Mutations in a nanobody directed at thioredoxin

The target was thioredoxin, a small redox protein, and the binder was a nanobody (VHH) of 118 residues. The site lay around the target's Trp-Cys-Ser-Pro-Cys motif and neighbouring loops. All structures and outcomes came from computational prediction, and none was tested experimentally.

Target sequence: MLLKTQSMPIEIVKIHSAEEFKQLKSDYSEKILIIDFWAVWCSPCMMFAPVFEKLQKELYKEFIFVKVNVDEVGAIAQEYRITGIPTTLFIKNDKVIHKVVGAVNEDHLRRVLEKLRSFT

Starting nanobody: QVQLQESGGGLVQAGGSLRLSCAGSGRTDSIVVMAWFRQAPGKEREFVSSIFLKTGITVYRDSVKGRFTIARDNAANAVYLQMNSLKPEDTAVYYCAAAENMVGLKYWGQGTQVTVSS

Predicted complex (target, then binder):
């Protein structure tokens, strides 16, 4: 049996449609997708963005970092019952394995990722 | 249900000032954020400014920082956008929008035209 090899995205994946998101989940089903739900009017989202970007630059070989603008693709936020932004969802095998609500600092997000690594 | 009505648009010379207002009616007590967007012909709609009604915290598009000011009316169901040092590139239809929760924009006004002549 030949194993499929997938190249990891080097940059944050910006989702512009529900179809793109479905394809991304299918392409990387065995990887942890880290999804930032945000909007341009959201001040705490702006404070969180540098934390998300820094971790993506360090960890892109291990995790898929994704951004979903809730005003552009509201159907995704509704599907996952997002009740406030920013929210970070962690998805593997098309299942939500963790959820963080609010703008958290770098240390907090690192601790979450360490925990999720140990579950694999 | 919430209705939003923009007013205050018009024609102004470059370097001039204009004040837009957005009045909300209906069930406005659930609104947590009000925002301004604009759309020029042939371009995508773009964010201009927002204000969190409870805290007064504001966000601005970089190109308008220092020139535009968003502020709430004391009634808390209306906002205005003070636009100073206007440039021809500020010409657009300006839209007011509102969010009920920290989930997304839900209500939109009909828009008001702002035209800045050189």
């Amino acid at each position: 049996m030949l194993l499929k090899t997938q190249s990891m995205p080097i940059e944050i994946v910006k989702i512009h449609s529900a179809e793109e998101f479905k394809q991304l989940k299918s392409d990387y089903s065995e990887k942890i997708l880290i999804i930032d739900f945000w909007a341009v009017w959201c001040s705490p989202c702006m404070m969180f963005a540098p934390v998300f970007e820094k971790l993506q630059k360090e960890l892109y070989k291990e995790f898929i970092f994704v951004k979903v603008n809730v005003d552009e693709v509201g159907a995704i936020a509704q599907e996952y019952r997002i009740t406030g932004i920013p929210t970070t969802l962690f998805i593997k095998n098309d299942k939500v394995i963790h959820k963080v609500v609010g703008a958290v600092n770098e240390d907090h997000l690192r601790r979450v990722l360490e925990k999720l690594r140990s579950f694999t | 249900q919430v209705q939003l009505q923009e007013s205050g648009g018009g024609l102004v010379q470059a370097g001039g000032s204009l004040r837009l207002s957005c009045a909300g009616s209906g069930r406005t007590d659930s609104i947590v954020v009000m925002a301004w967007f604009r759309q020029a012909p042939g371009k995508e709609r773009e964010f201009v400014s927002s204000i969190f009604l409870k805290t007064g915290i504001t966000v601005y598009r970089d190109s308008v920082k220092g020139r535009f000011t968003i502020a709430r009316d004391n009634a808390a169901n209306a906002v205005y956008l003070q636009m100073n040092s206007l440039k021809p590139e500020d010409t657009a239809v300006y839209y007011c929008a509102a969010a009920e929760n920290m989930v997304g924009l839900k209500y939109w006004g009909q828009g008001t035209q702002v035209t800045v002549s050189s």

Numbering is sequential along each chain and follows no antibody scheme. In the starting model, target W41 was surrounded by binder V33 (CDR1), F47 (framework), S50 (CDR2), and A99, M102 and L105 (CDR3). Binder F37 and F47 met target V40, CDR2 reached target C42 and S43, and CDR3 extended to target D71 and T83 to I85. Each mutant was made from the reference, the best design up to that point, and compared with it.

Mutant 1. A99→K + M102→L altered CDR3, where A99 lay against target W41, and M102 touched W41, G84 and I85 and formed a backbone hydrogen bond with I85. The pair was flagged as probably far looser than the reference, the starting design. No reliable pose emerged. A long, charged lysine may fit poorly beside the tryptophan, and branched leucine may not follow methionine's path, but the effects were not separated.

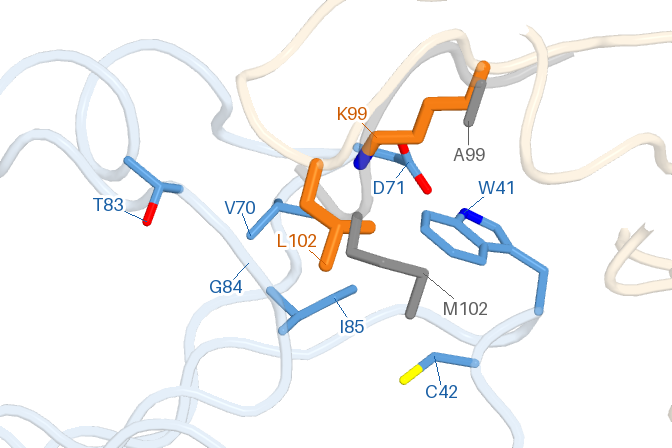
A99→K + M102→L laid onto the earlier pose near target W41, G84 and I85, with old side chains gray, new ones orange and target residues blue. In every panel, a dashed line is a polar contact in that particular model; only those that persist from model to model count as bonds in the text.

Mutant 2. S50→D + L105→N replaced a serine that touched target W41 and hydrogen-bonded to its backbone, and a leucine that contacted W41 and D71, with a backbone hydrogen bond to the latter. The change sharply decreased predicted affinity. The binder could not be placed with confidence. Both mutations raised the polarity around the tryptophan, and burying a charged aspartate would plausibly be costly.

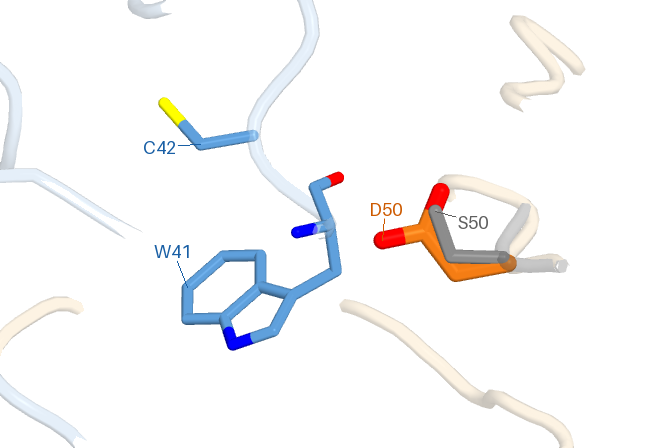
S50→D laid onto the earlier pose beside target W41 and C42.

Mutant 3. G104→K added a side chain to a CDR3 position that only grazed target W41, V70 and D71. The mutant was predicted to perform on par with the reference and was not kept. K104 merely brushed W41. Binder V103 gained target I82 and G84, while binder F37 lost V40 and L105 lost D71. These shifts may have cancelled out.

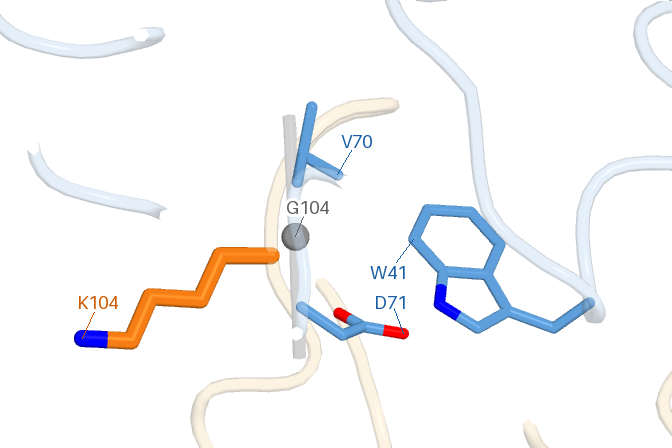
G104→K with target W41, V70 and D71.

Mutant 4. S50→T + L105→V changed the serine bonded to the backbone of target W41 and the leucine spanning W41 and D71. In short, much worse binding was predicted. The model gave no dependable pose. Threonine keeps a hydroxyl but adds a methyl group, and valine has less reach than leucine, so crowding, lost contact or both could have been responsible.

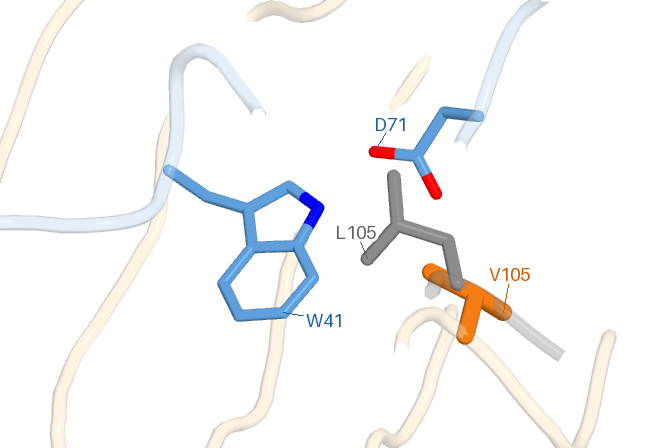
L105→V with target W41 and D71.

Mutant 5. F52→L + A99→L replaced the CDR2 ring resting on target C42 and S43 and the alanine next to W41. The combination was rated as probably much looser than the reference. Its placement was uncertain. Both mutants with a larger residue at 99 had now fared badly, suggesting limited room there, although each carried a second mutation.

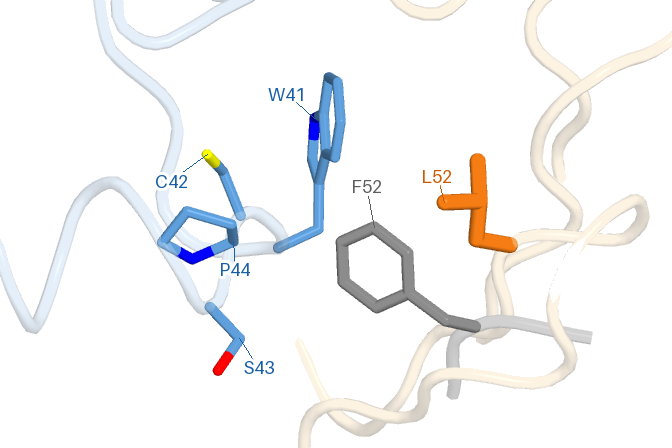
F52→L with target W41, C42, S43 and P44.

Mutant 6. V33→I + S50→R enlarged two binder residues in contact with target W41, the serine also supplying a hydrogen bond. Computed affinity fell steeply. No convincing complex was obtained. Arginine is far larger than serine and may have had nowhere to go beside the tryptophan, though the extra carbon at 33 could also have contributed.

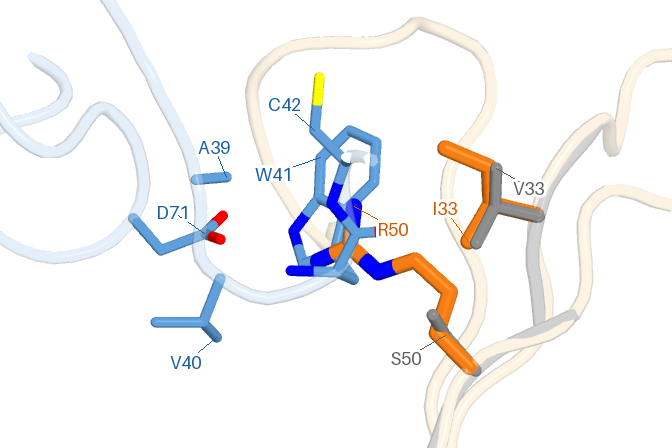
V33→I + S50→R laid onto the earlier pose near target V40, W41, C42 and D71.

Mutant 7. F52→L + M102→F removed the ring beside target C42 and S43 and put one in place of the methionine touching W41, G84 and I85. In the model, this mutant performed far worse than the reference. Its pose was unresolved. A rigid ring may not fit where flexible methionine did, but F52→L was shared with mutant 5 and was an equally possible cause.

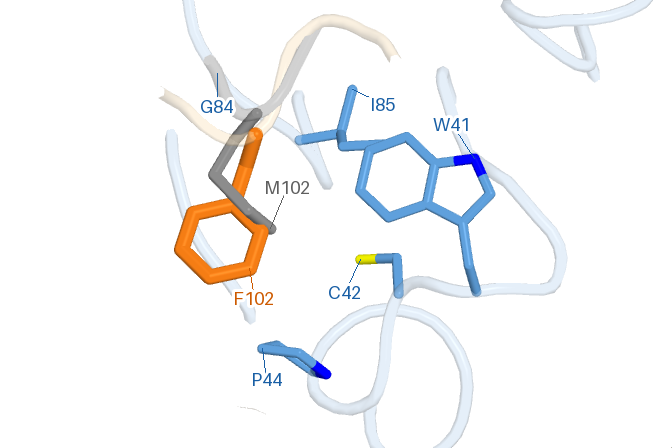
M102→F with target W41, C42, P44, G84 and I85.

Mutant 8. V33→R + N101→R changed a valine set against target W41 and a CDR3 asparagine that only skimmed it. The prediction was for worse binding. R33 still touched W41 and formed a salt bridge with target D71, while R101 found no stable partner. The pose shifted, bringing binder F37 to target D71, E44 to H16 and V59 to W41. Binder F37 lost V40, F47 lost W41, and the S50 hydrogen bond disappeared. The salt bridge apparently did not compensate for disturbing the fit around the tryptophan.

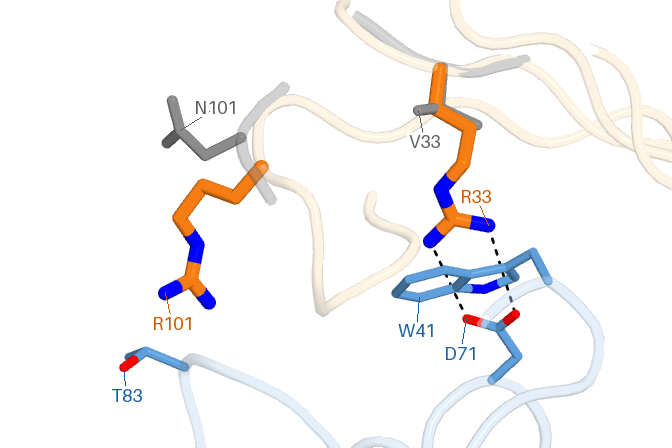
V33→R + N101→R near target W41, D71 and T83, with the old binder laid onto the new pose.

Mutant 9. S50→V exchanged the serine hydrogen-bonded to target W41 for a small hydrophobic residue. It was flagged as probably far looser than the reference. No trustworthy pose was found. This single mutation showed that a change at 50 was enough to upset the modelled complex, probably because valine both lacks the hydroxyl and takes up more space.

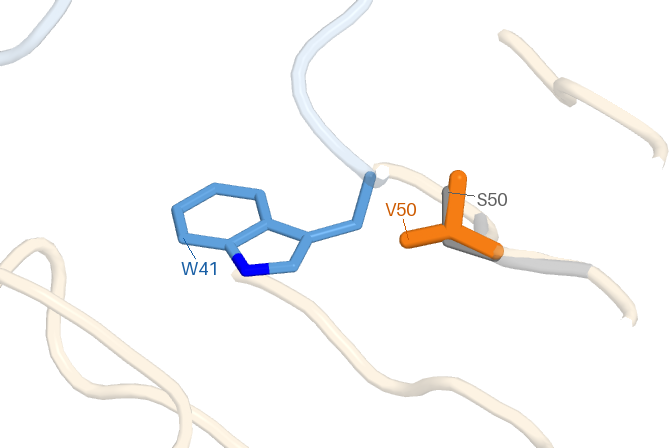
S50→V laid onto the earlier pose beside target W41.

Mutant 10. D29→S + F52→M altered a CDR1 aspartate with no lasting target contact and the phenylalanine against target C42 and S43. Predicted affinity increased, and the mutant became the reference. S29 stayed off the interface, and M52 only brushed S43. Binder V59 gained target M46, and M102 gained C42 while losing its packing against I85. Binder L105 lost D71. Removing the ring may have let neighbouring residues settle differently, but the gain could not be assigned to either mutation.

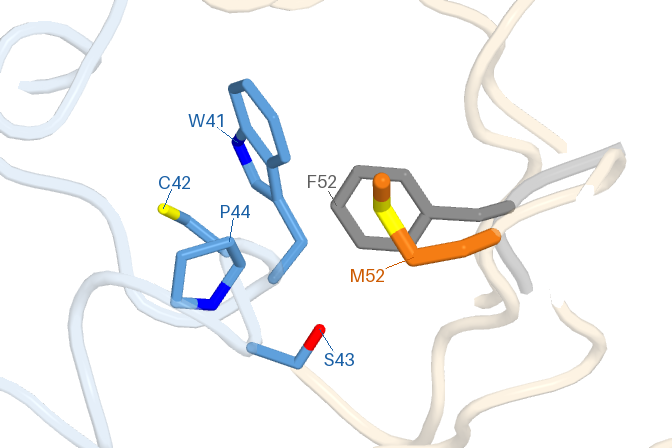
F52→M with target W41, C42, S43 and P44.

Mutant 11. I57→G removed a CDR2 side chain that made only glancing contact with target S43. The mutant was predicted to outperform the reference and replaced it. G57 remained marginal to the interface, but binder M52 now rested against target C42, S43 and P44. The benefit was probably indirect, with the added room or backbone flexibility allowing the methionine to reach the target.

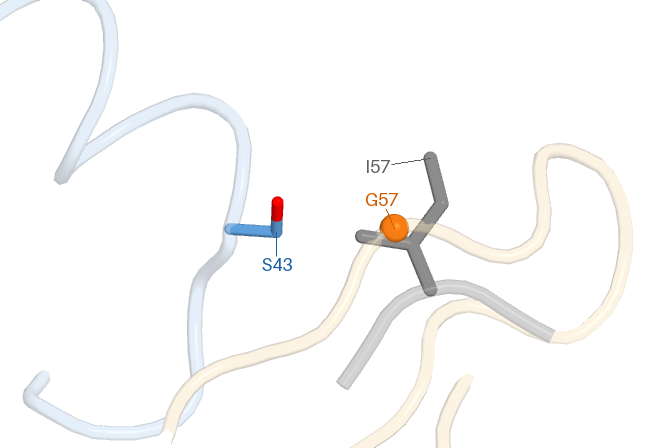
I57→G with target S43.

Mutant 12. M52→Y replaced the methionine lying along target C42, S43 and P44. The forecast was much worse binding. Y52 kept those contacts and added a hydrogen bond to the S43 backbone, and binder L105 regained its bond to target D71. However, binder M102 lost C42 and P44. An aromatic ring at 52 may keep M102 from this patch, consistent with M102 having reached C42 when F52 was replaced in mutant 10. The added hydrogen bonds did not rescue the design.

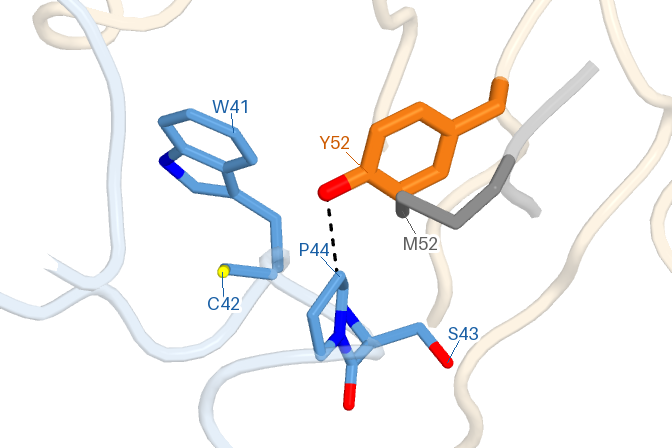
M52→Y with target W41, C42, S43 and P44.

Mutant 13. V59→M + M102→V changed the CDR2 valine touching target S43 and M46, and the methionine that contacted W41, C42, P44 and G84 and was backbone-bonded to I85. The pair was judged probably much looser than the reference. The model settled on no clear pose. Valine, like leucine and phenylalanine before it, lacks methionine's long, unbranched chain, which may matter here, although position 102 was never changed alone.

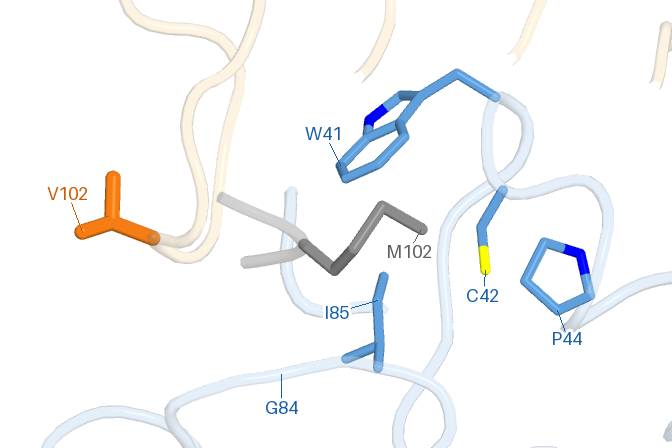
M102→V laid onto the earlier pose near target W41, C42, P44, G84 and I85.

Mutant 14. V103→I + G104→R altered adjacent CDR3 residues, the valine touching target T83 and the glycine grazing W41 and D71. The change raised predicted affinity and was carried into the reference. I103 lay against target V70 and I82 instead of T83, R104 only skimmed W41, and binder M102 lost G84. Isoleucine plausibly suited this hydrophobic patch, but neither mutation was tested alone, so a contribution from arginine remained possible.

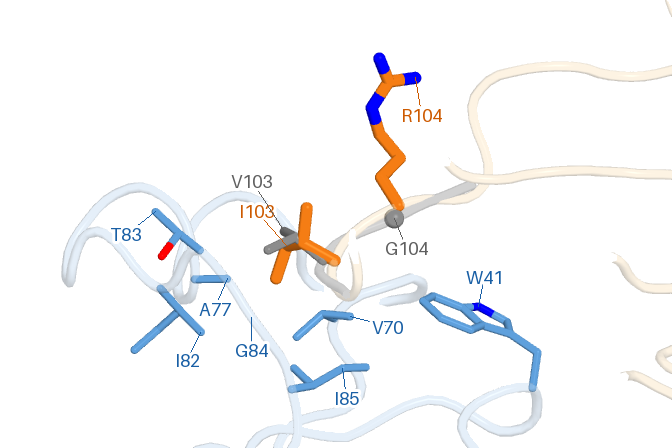
V103→I + G104→R with target W41, V70, I82 and T83.

Mutant 15. S50→I + I103→E replaced the serine bonded to target W41 and the isoleucine contacting V70 and I82. Modelled performance fell far below that of the reference. No credible pose remained. The loss of the hydroxyl at 50 echoed mutant 9, and a charged glutamate would be a poor match for the hydrophobic patch, so either mutation might have sufficed.

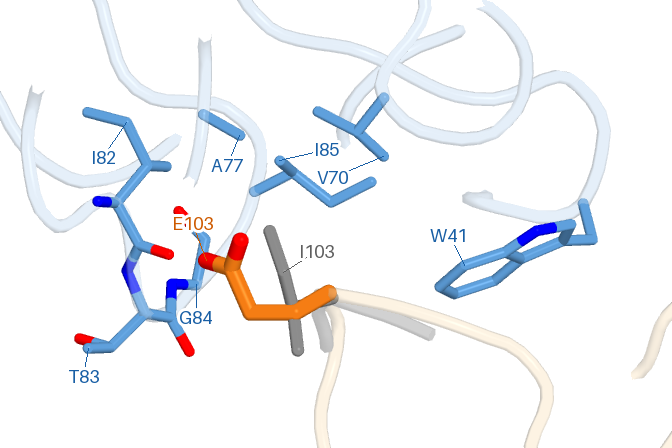
I103→E laid onto the earlier pose near target V70, I82 and T83.

Mutant 16. V33→L + S50→T slightly enlarged two binder residues flanking target W41. Worse binding was the expected result, and the reference was retained. Both new residues touched W41, and T50 preserved the hydrogen bond to its backbone. Binder M102 lost W41 while regaining its packing against I85, and I103 gained T83. The added bulk may have displaced M102 from the tryptophan, even with a hydroxyl kept at 50.

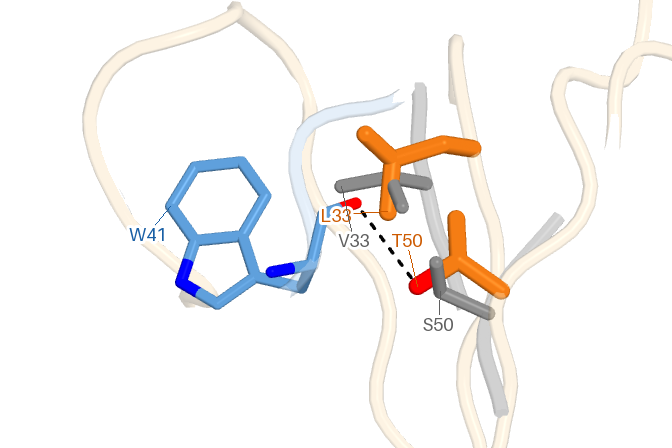
V33→L + S50→T with target W41.

The best design overall was mutant 14, which carried D29→S + F52→M + I57→G + V103→I + G104→R. It was predicted to bind far better than the starting nanobody, with a confidently modelled interface.

Final nanobody: QVQLQESGGGLVQAGGSLRLSCAGSGRTSSIVVMAWFRQAPGKEREFVSSIMLKTGGTVYRDSVKGRFTIARDNAANAVYLQMNSLKPEDTAVYYCAAAENMIRLKYWGQGTQVTVSS

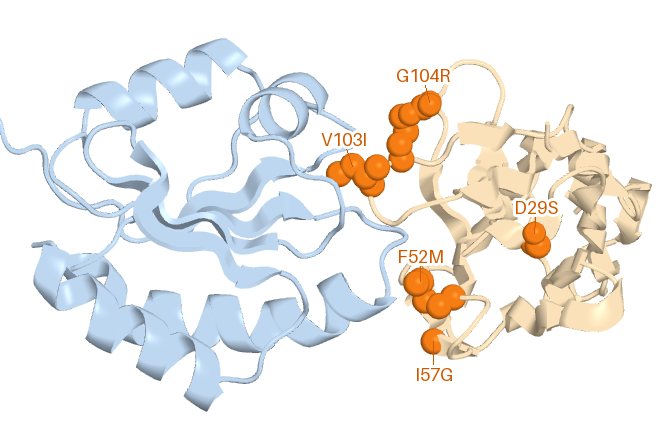
The final complex, with the target pale blue, the binder pale orange and side chains that differ from the start shown as orange spheres.

The predictions favored a binder that closely enclosed target W41 with V33, F47, S50, M102 and L105, with F47 also covering target V40. Position 50 called for a small side chain able to hydrogen-bond to the W41 backbone, and every mutant that replaced the serine fared worse. Methionine was favored at 102, where it reached target W41, C42 and P44 while its backbone bonded to I85, although this preference rested on paired mutations.

Around that core, the models favored flexible methionine at 52 against target S43 and P44, glycine at 57, valine at 59 against S43 and M46, and a hydrophobic residue such as isoleucine at 103 against V70 and I82. Position 104 tolerated long, basic side chains. The predictions argued against tyrosine at 52 and, less directly, against added bulk at 33 or 99, a shorter or polar residue at 105, and charge at 103. A new salt bridge or hydrogen bond was no advantage when it came at the expense of the fit around target W41, C42 and P44.